The binder covers a surface of a SnoaL-like domain-containing protein from Betaproteobacteria that is made up of helices near the start of the chain, along with a loop and strand near its end. The binder is a nanobody of 112 residues, numbered sequentially along its chain rather than by an antibody convention. All structures and outcomes here are computed predictions, untested by experiment.

Target sequence: MTISQAGADNWLRNYGKAWEEAAPQRAGELFTEDCRYYETPFSEPEIGRDGVAKYWQAVPDSQSDVVFQHMVLAVQGQTVIAHWSASFTRLPSGNHVRLDGVFVLEFTDAGLCSSLREWWHREETPPK

Starting nanobody: EVQLVESGGGLVQAGGSLRLSCVASGIIISSRVMAWYRQPPGNERDWVATIGEYFINYADSVKGRFTVSRDNAKNTLYLQMNSLEPEDTATYYCWDAKTDIWGQGTLVTVSS

Co-folded model of the target and the binder:
């Protein structure tokens, strides 16, 4: 079974909605029970749906006005490469944050993500 | 113990519609990630659709024709199949992601 470009696009849309709605449990359901989530290549990954949701708790804790965008760049078998960007207001500072990055995603037959690796750059500027 | 029991399969003419049910016991499906799969005669099991609380995804071959849904009060997962084609002939299974438990399947035969 191969994930389609449309299926990958739909998954990323739901990832973005989870972020924009500040909903860690919603993000967790996109992943397998034993998934690995590599926020950085230098640290141990977050493990499983509960690990993803725990990591994502920073979103409702410290972010508002999230906007997420994505573009599927390539699909090869069950591997997806996507460009993404996000912006939000960091709380309590009020700083404006922009993120621009790349996902490398691995999917299962069921269209759930078993591995997420990301690389991104951050620009953070004080409120006007 | 967890059980998933599919029903609603049968013989249907091409262009027709059929609704499959998967009644769950031993789990509460409302917050679960679950899926439908199908196994055509003599072939490997193919993914059809996945549904979570907020997330639904479909295989390209069924998108626009099939709709997955659930009735939480009845603890039942559904697959509405429209515009059926002979290539949709298969045994259909439901699956619970957390337990990795499968139903016994229900046979759908689409005649030309």
């Amino acid at each position: 079974m191969t994930i389609s470009q449309a299926g990958a696009d739909n998954w990323l849309r739901n990832y973005g909605k989870a972020w924009e709605e500040a909903a860690p449990q919603r993000a967790g359901e996109l992943f397998t029970e034993d998934c690995r989530y590599y926020e950085t290549p230098f640290s141990e990954p977050e493990i499983g749906r509960d690990g993803v949701a725990k990591y994502w708790q920073a979103v409702p804790d410290s972010q508002s006005d999230v906007v997420f965008q994505h573009m599927v760049l390539a699909v090869q078998g069950q591997t997806v490469i996507a460009h993404w960007s996000a912006s939000f207001t960091r709380l309590p500072s009020g700083n404006h944050v922009r993120l621009d990055g790349v996902f490398v995603l691995e999917f299962t037959d069921a269209g759930l993500c078993s591995s997420l690796r990301e690389w991104w750059h951050r620009e953070e500027t004080p409120p006007k | 113990e967890v059980q998933l029991v599919e029903s609603g399969g049968g013989l249907v003419q091409a262009g027709g519609s059929l609704r499959l049910s998967c009644v769950a016991s031993g789990i509460i499906i409302s917050s679960r990630v679950m899926a439908w799969y199908r196994q055509p005669p003599g072939n490997e099991r193919d993914w059809v659709a996945t549904i979570g609380e907020y997330f639904i995804n479909y295989a390209d071959s069924v998108k626009g024709r099939f709709t997955v849904s659930r009735d939480n009060a009845k603890n039942t997962l559904y697959l509405q199949m429209n515009s059926l084609e002979p290539e949709d002939t298969a045994t259909y299974y439901c699956w619970d992601a957390k337990t990795d438990i499968w139903g016994q399947g229900t046979l759908v035969t689409v005649s030309s």

In the starting model, the binder's CDR2 loop makes most of the contacts, lying against target residues that include Asn10, Glu29 and Leu30. CDR1, CDR3 and several framework residues add others. Each variant is built on the working design, the best so far, and compared with it.

The binder bearing isoleucine in place of Thr50, aspartate in place of Glu53, phenylalanine in place of Tyr54 and threonine in place of Lys98 is predicted to perform far below the working design. It has no reliable pose on the target. Among these CDR2 and CDR3 mutations, isoleucine removes the hydroxyl with which Thr50 hydrogen-bonds to the backbone of target Ala110, and threonine shortens the side chain resting on target Glu33. No single mutation can be blamed.

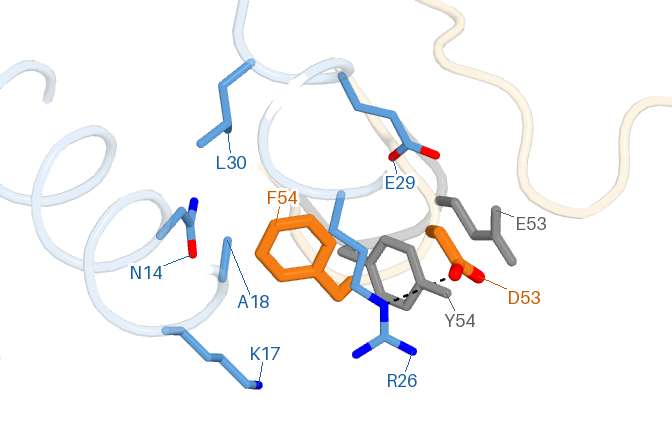
Phenylalanine in place of Tyr54 and aspartate in place of Glu53 near target Arg26 and Glu29, with old side chains gray, new ones orange and target residues blue. In every panel, a dashed line is a polar contact in that particular model; the text follows the consensus of the predictions, so the two can differ.

With leucine in place of Phe55, the predicted verdict is a loss. The CDR2 phenylalanine packs against target Trp11, Asn14, Leu30 and Leu112, whereas leucine keeps only the backbone hydrogen bond to Glu29. Binder Ile56 and Asn57 also lose hydrogen bonds, to target Asn10 and Gly7 respectively. The ring probably both fills this site and steadies the neighboring residues.

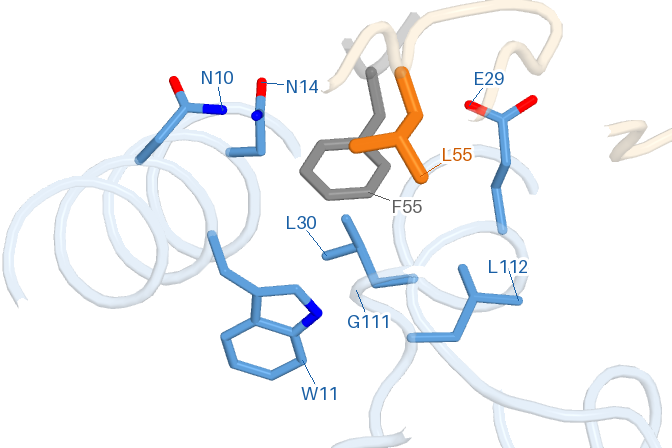
Leucine in place of Phe55, with target Trp11, Asn14, Leu30 and Leu112.

Set against the working design, a variant with glycine in place of Tyr54 and glutamate in place of Asn57 shows far inferior predicted binding. No dependable complex emerges. Glycine removes a ring that lies on target Arg26 and Glu29, while glutamate cannot donate the hydrogen bond that Asn57 gives to the backbone of target Gly7. Either could be responsible.

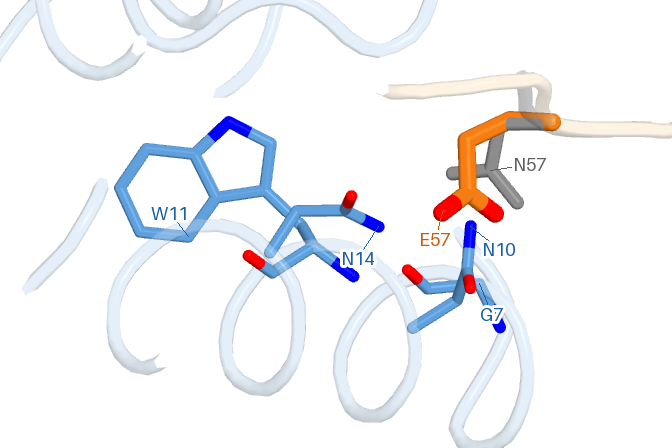
Glutamate in place of Asn57, overlaid on the earlier design's pose beside target Gly7 and Asn10.

The binder carrying tyrosine in place of Thr50 falls far short of the working design in the prediction, and its position on the target is uncertain. Tyrosine also has a hydroxyl, but carries it at the end of a large ring. The bond to the backbone of target Ala110 likely requires threonine's short reach.

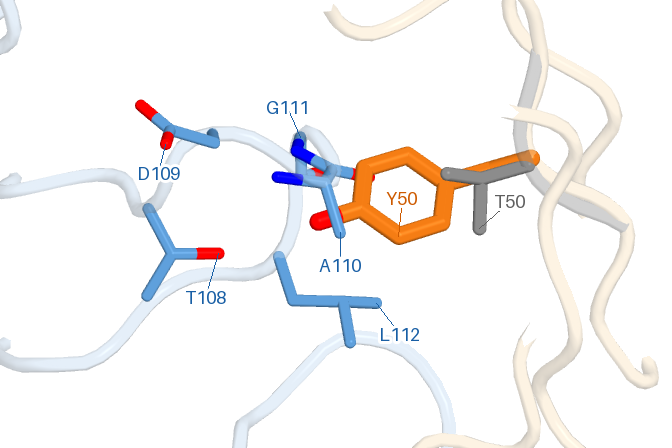
Tyrosine in place of Thr50, overlaid on the earlier design's pose near target Ala110, Gly111 and Leu112.

For tryptophan in place of Val33, the computed result is a large loss. This CDR1 valine sits against target Glu29, Arg49 and Leu112, and the variant finds no convincing pose. The space among those residues is probably too small for an indole ring.

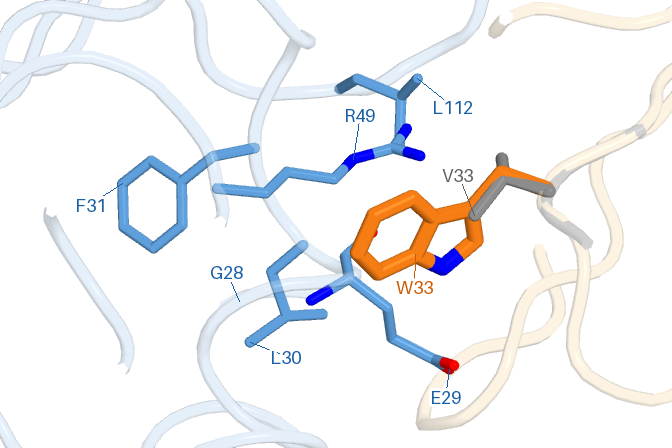
Tryptophan in place of Val33, overlaid on the earlier design's pose among target Glu29, Arg49 and Leu112.

A variant with asparagine in place of Gly52 and histidine in place of Asn57 is expected to bind far less well than the working design. The model cannot place it with confidence. Gly52 only grazes target Glu29, but a side chain there may restrict the CDR2 backbone. Histidine replaces an amide bonded to target Gly7 and Asn10. This pairing cannot separate the two effects.

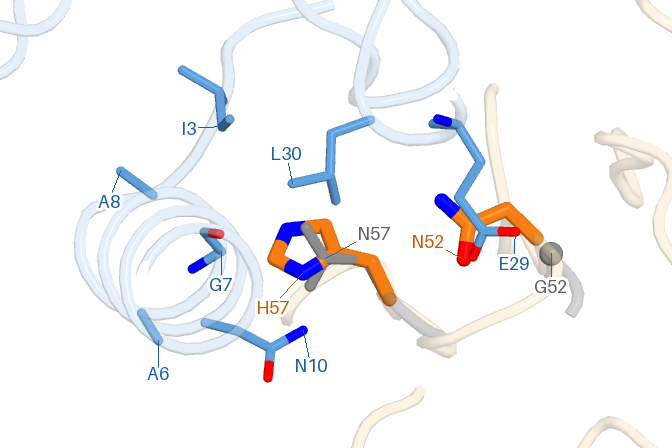
Asparagine in place of Gly52 and histidine in place of Asn57, overlaid on the earlier design's pose with target Gly7, Asn10 and Glu29.

The binder bearing aspartate in place of Ile56 is predicted to outperform the working design, and replaces it. Both residues hydrogen-bond to target Asn10 through their backbone, and neither side chain packs against the target. The contacts do not explain the gain.

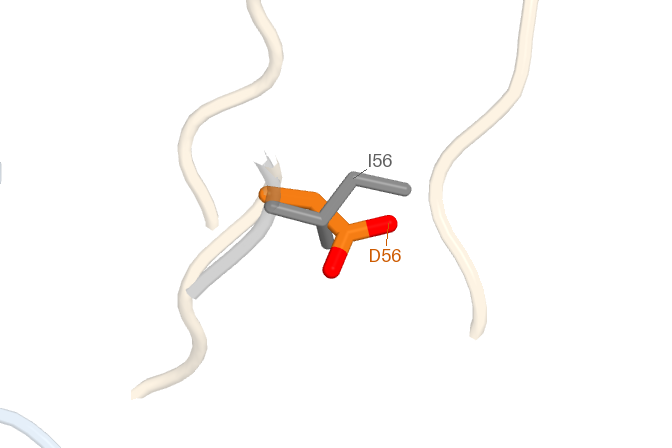
Aspartate in place of Ile56, with no target residue near enough to be drawn.

With lysine in place of Ser31, aspartate in place of Thr50, phenylalanine in place of Tyr54 and leucine in place of Phe55, the predicted verdict is a heavy loss. No trustworthy pose remains. Ser31, in CDR1, has no lasting contact, but the other three residues all touch the target. Leucine at 55 is already unfavorable alone, and aspartate at 50 cannot donate a hydrogen bond to target Ala110, so several causes are plausible.

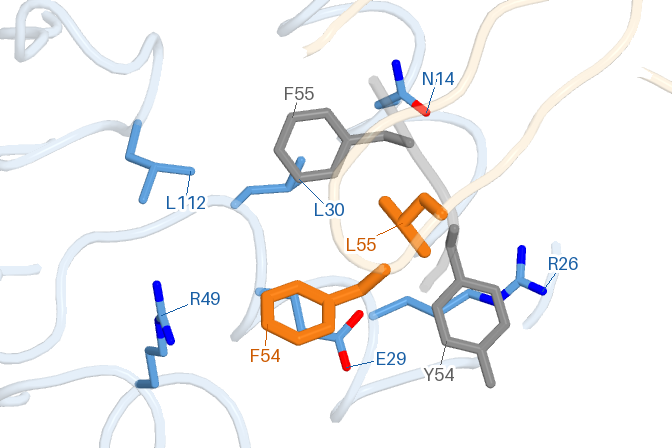
Leucine in place of Phe55 and phenylalanine in place of Tyr54, with target Asn14, Arg26, Glu29 and Leu30.

When histidine in place of Asn57 is tested alone, modelled binding is far inferior to that of the working design. This mutation is enough to leave the pose unresolved. Histidine can both donate and accept hydrogen bonds, but its ring probably cannot match the geometry with which the amide meets target Asn10 and the backbone of Gly7.

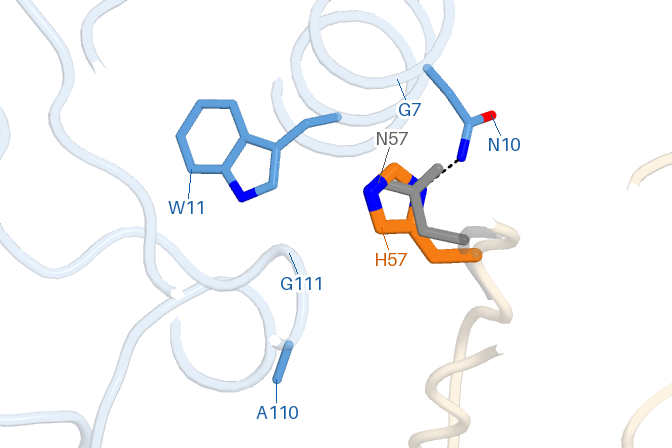
Histidine in place of Asn57, beside target Gly7, Asn10 and Trp11.

The binder with asparagine in place of Thr50 and glycine in place of Ala59 is predicted to lag far behind the working design, and lacks a well-defined pose. Ala59 makes no steady contact, although glycine could loosen CDR2. Asparagine is polar but shaped differently from threonine, and may miss the backbone of target Ala110. Neither explanation is isolated here.

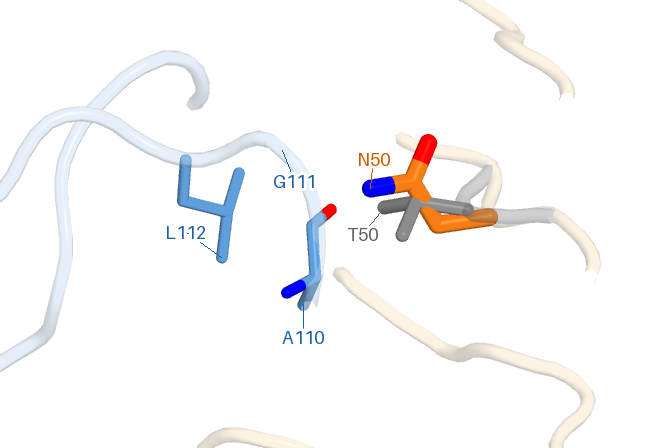
Asparagine in place of Thr50, overlaid on the earlier design's pose near target Ala110 and Gly111.

For methionine in place of Thr50, glutamine in place of Tyr54, tyrosine in place of Ala97 and asparagine in place of Lys98, the computed outcome is a large loss. Docking is again unreliable. The variant gives up the hydroxyl at 50 and the ring at 54. In CDR3 it adds bulk where Ala97 just brushes target Glu33 and Arg49, and removes the positive charge beside Glu33. Their separate costs are unknown.

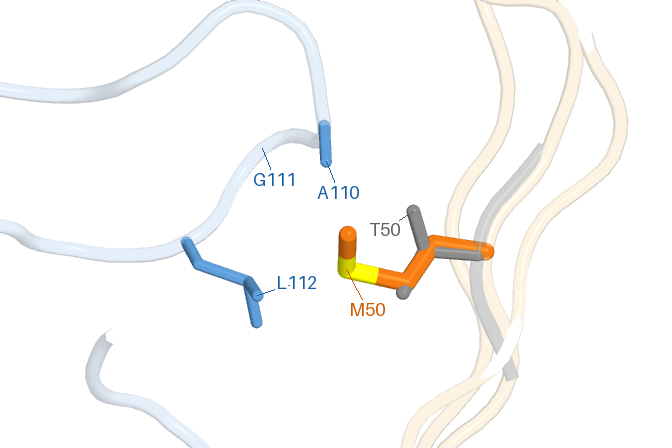
Methionine in place of Thr50, overlaid on the earlier design's pose near target Ala110 and Leu112.

Compared with the working design, a variant with threonine in place of Glu53 and tyrosine in place of Phe55 has superior predicted binding, and both mutations are carried forward. Glu53 holds a negative charge close to target Glu29. Threonine removes that repulsion, keeps the backbone bond and adds a second hydrogen bond to Glu29. Tyrosine retains the packing on target Asn14, Leu30 and Leu112, and its hydroxyl reaches the backbone of Gly111. It also restores the Trp11 contact and the backbone bond to Glu29, which Phe55 lacks in the design carrying Asp56. Both mutations look helpful, but the credit cannot be divided.

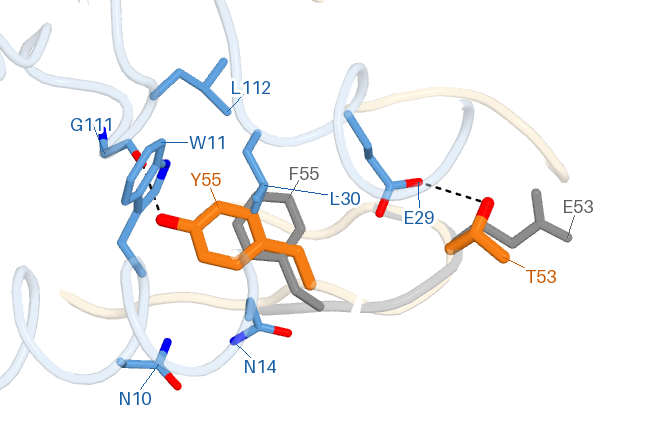
Threonine in place of Glu53 and tyrosine in place of Phe55, with target Trp11, Glu29, Leu30 and Gly111.

The binder bearing aspartate in place of Ser31, isoleucine in place of Val33, isoleucine in place of Asp56 and lysine in place of Asp100 outperforms the working design in the prediction, and all four mutations are kept. Ile33 touches the same target residues as valine, Glu29, Arg49 and Leu112, perhaps more snugly. Position 56 returns to its original residue and keeps its backbone bond, so aspartate is not essential there. Positions 31 and 100 make no steady contact before or after. Elsewhere, framework Tyr37 gains a hydrogen bond and packing with target Asp109, which may contribute but cannot be traced to one mutation.

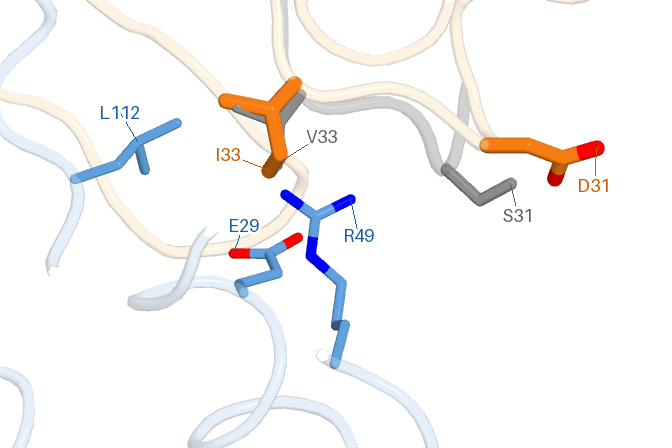
Isoleucine in place of Val33 and aspartate in place of Ser31, with target Glu29, Arg49 and Leu112.

With lysine in place of Tyr54, the predicted verdict is a large loss, with no settled pose. Lysine could in principle pair with target Glu29, but the tyrosine also lies against Arg26. A flat, neutral ring probably suits these oppositely charged neighbors better than a flexible, positive chain.

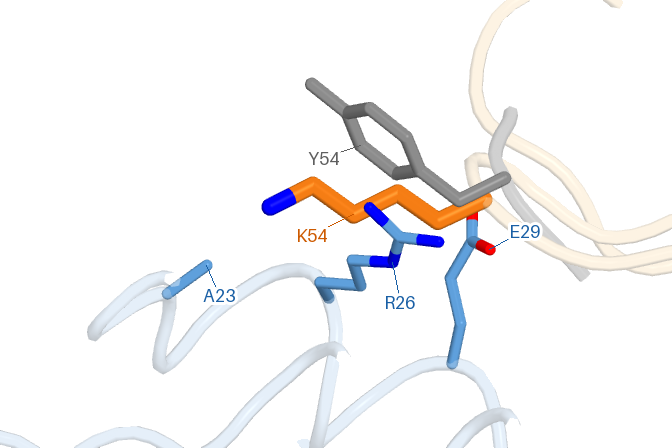
Lysine in place of Tyr54, overlaid on the earlier design's pose near target Arg26 and Glu29.

Against the working design, a variant with valine in place of Ile33, lysine in place of Thr53, phenylalanine in place of Tyr55 and arginine in place of Lys98 shows far inferior computed binding. It still docks, but each mutated position loses something. Val33 misses target Arg49, Lys53 keeps only the backbone bond to Glu29, Phe55 loses both the packing and the hydrogen bond with Gly111, and Arg98 scarcely reaches Glu33. The losses may add up. Notably, the positive charge at 53 forms no salt bridge with Glu29.

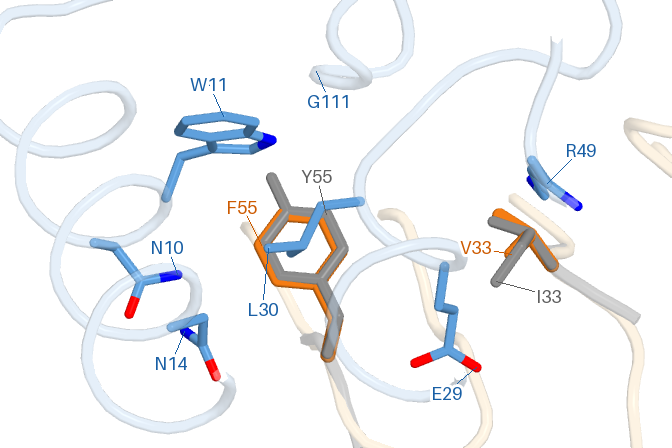
Phenylalanine in place of Tyr55 and valine in place of Ile33, with target Trp11, Glu29, Arg49 and Gly111.

The binder carrying lysine in place of Tyr54 and histidine in place of Ile56 is predicted to do far worse than the working design, and cannot be positioned reliably. Lysine alone has the same effect, presumably through loss of the ring on target Arg26 and Glu29. Histidine, at a position that bonds to target Asn10 through its backbone, offers no rescue.

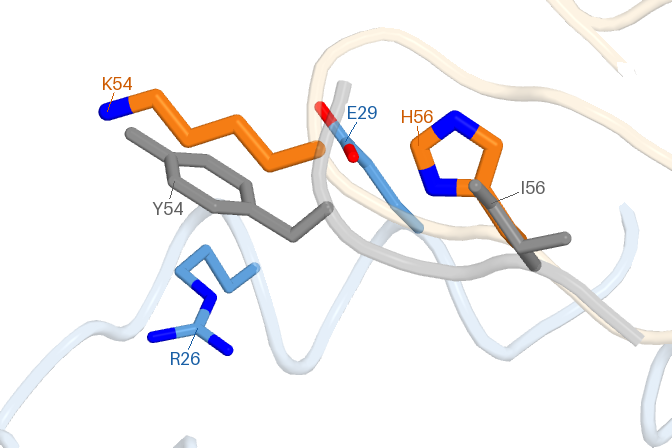
Lysine in place of Tyr54 and histidine in place of Ile56, with target Arg26 and Glu29.

The best design overall differs from the start in carrying Asp31, Ile33, Thr53, Tyr55 and Lys100. It is predicted to bind far better than the starting nanobody, and its interface is modelled with confidence.

Final nanobody: EVQLVESGGGLVQAGGSLRLSCVASGIIISDRIMAWYRQPPGNERDWVATIGTYYINYADSVKGRFTVSRDNAKNTLYLQMNSLEPEDTATYYCWDAKTKIWGQGTLVTVSS

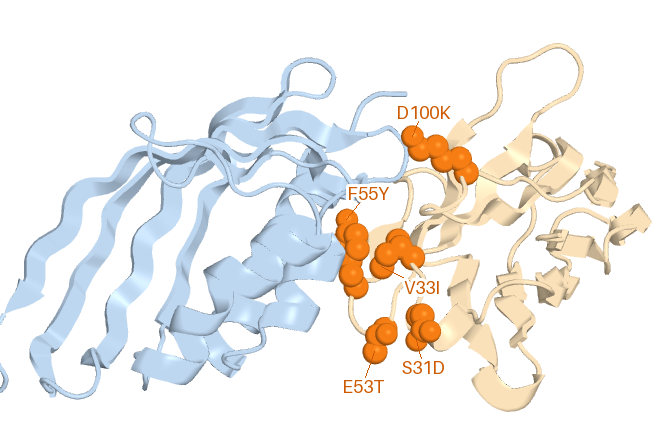
The final complex, with the target pale blue, the binder pale orange and side chains that differ from the start shown as orange spheres.

On this target, the predictions favor an interface carried by CDR2. They favor threonine at binder position 50 for the backbone of target Ala110, and asparagine at 57 for target Gly7 and Asn10. Position 54 appears to need a ring across target Arg26 and Glu29, with tyrosine the only residue supported. Position 55 suits an aromatic ring against target Trp11, Asn14, Leu30 and Leu112, probably best with a hydroxyl for Gly111. A small, neutral hydrogen-bond donor at 53 and a branched aliphatic residue at 33 also belong to the best design, though neither gain is isolated. Around this core, binder Tyr37, Trp47 and Trp95 cover target Asp109 and Ala110, while binder Asp60 and Lys98 meet target Ser4 and Glu33. Position 56 accepts either isoleucine or aspartate.

The predictions disfavor large rings at 33 and 50, lysine at 54, leucine at 55 and histidine at 57. Every variant that alters Thr50, Tyr54 or Asn57 loses its modelled pose, often with other mutations present, so these three are the safest residues to leave unchanged.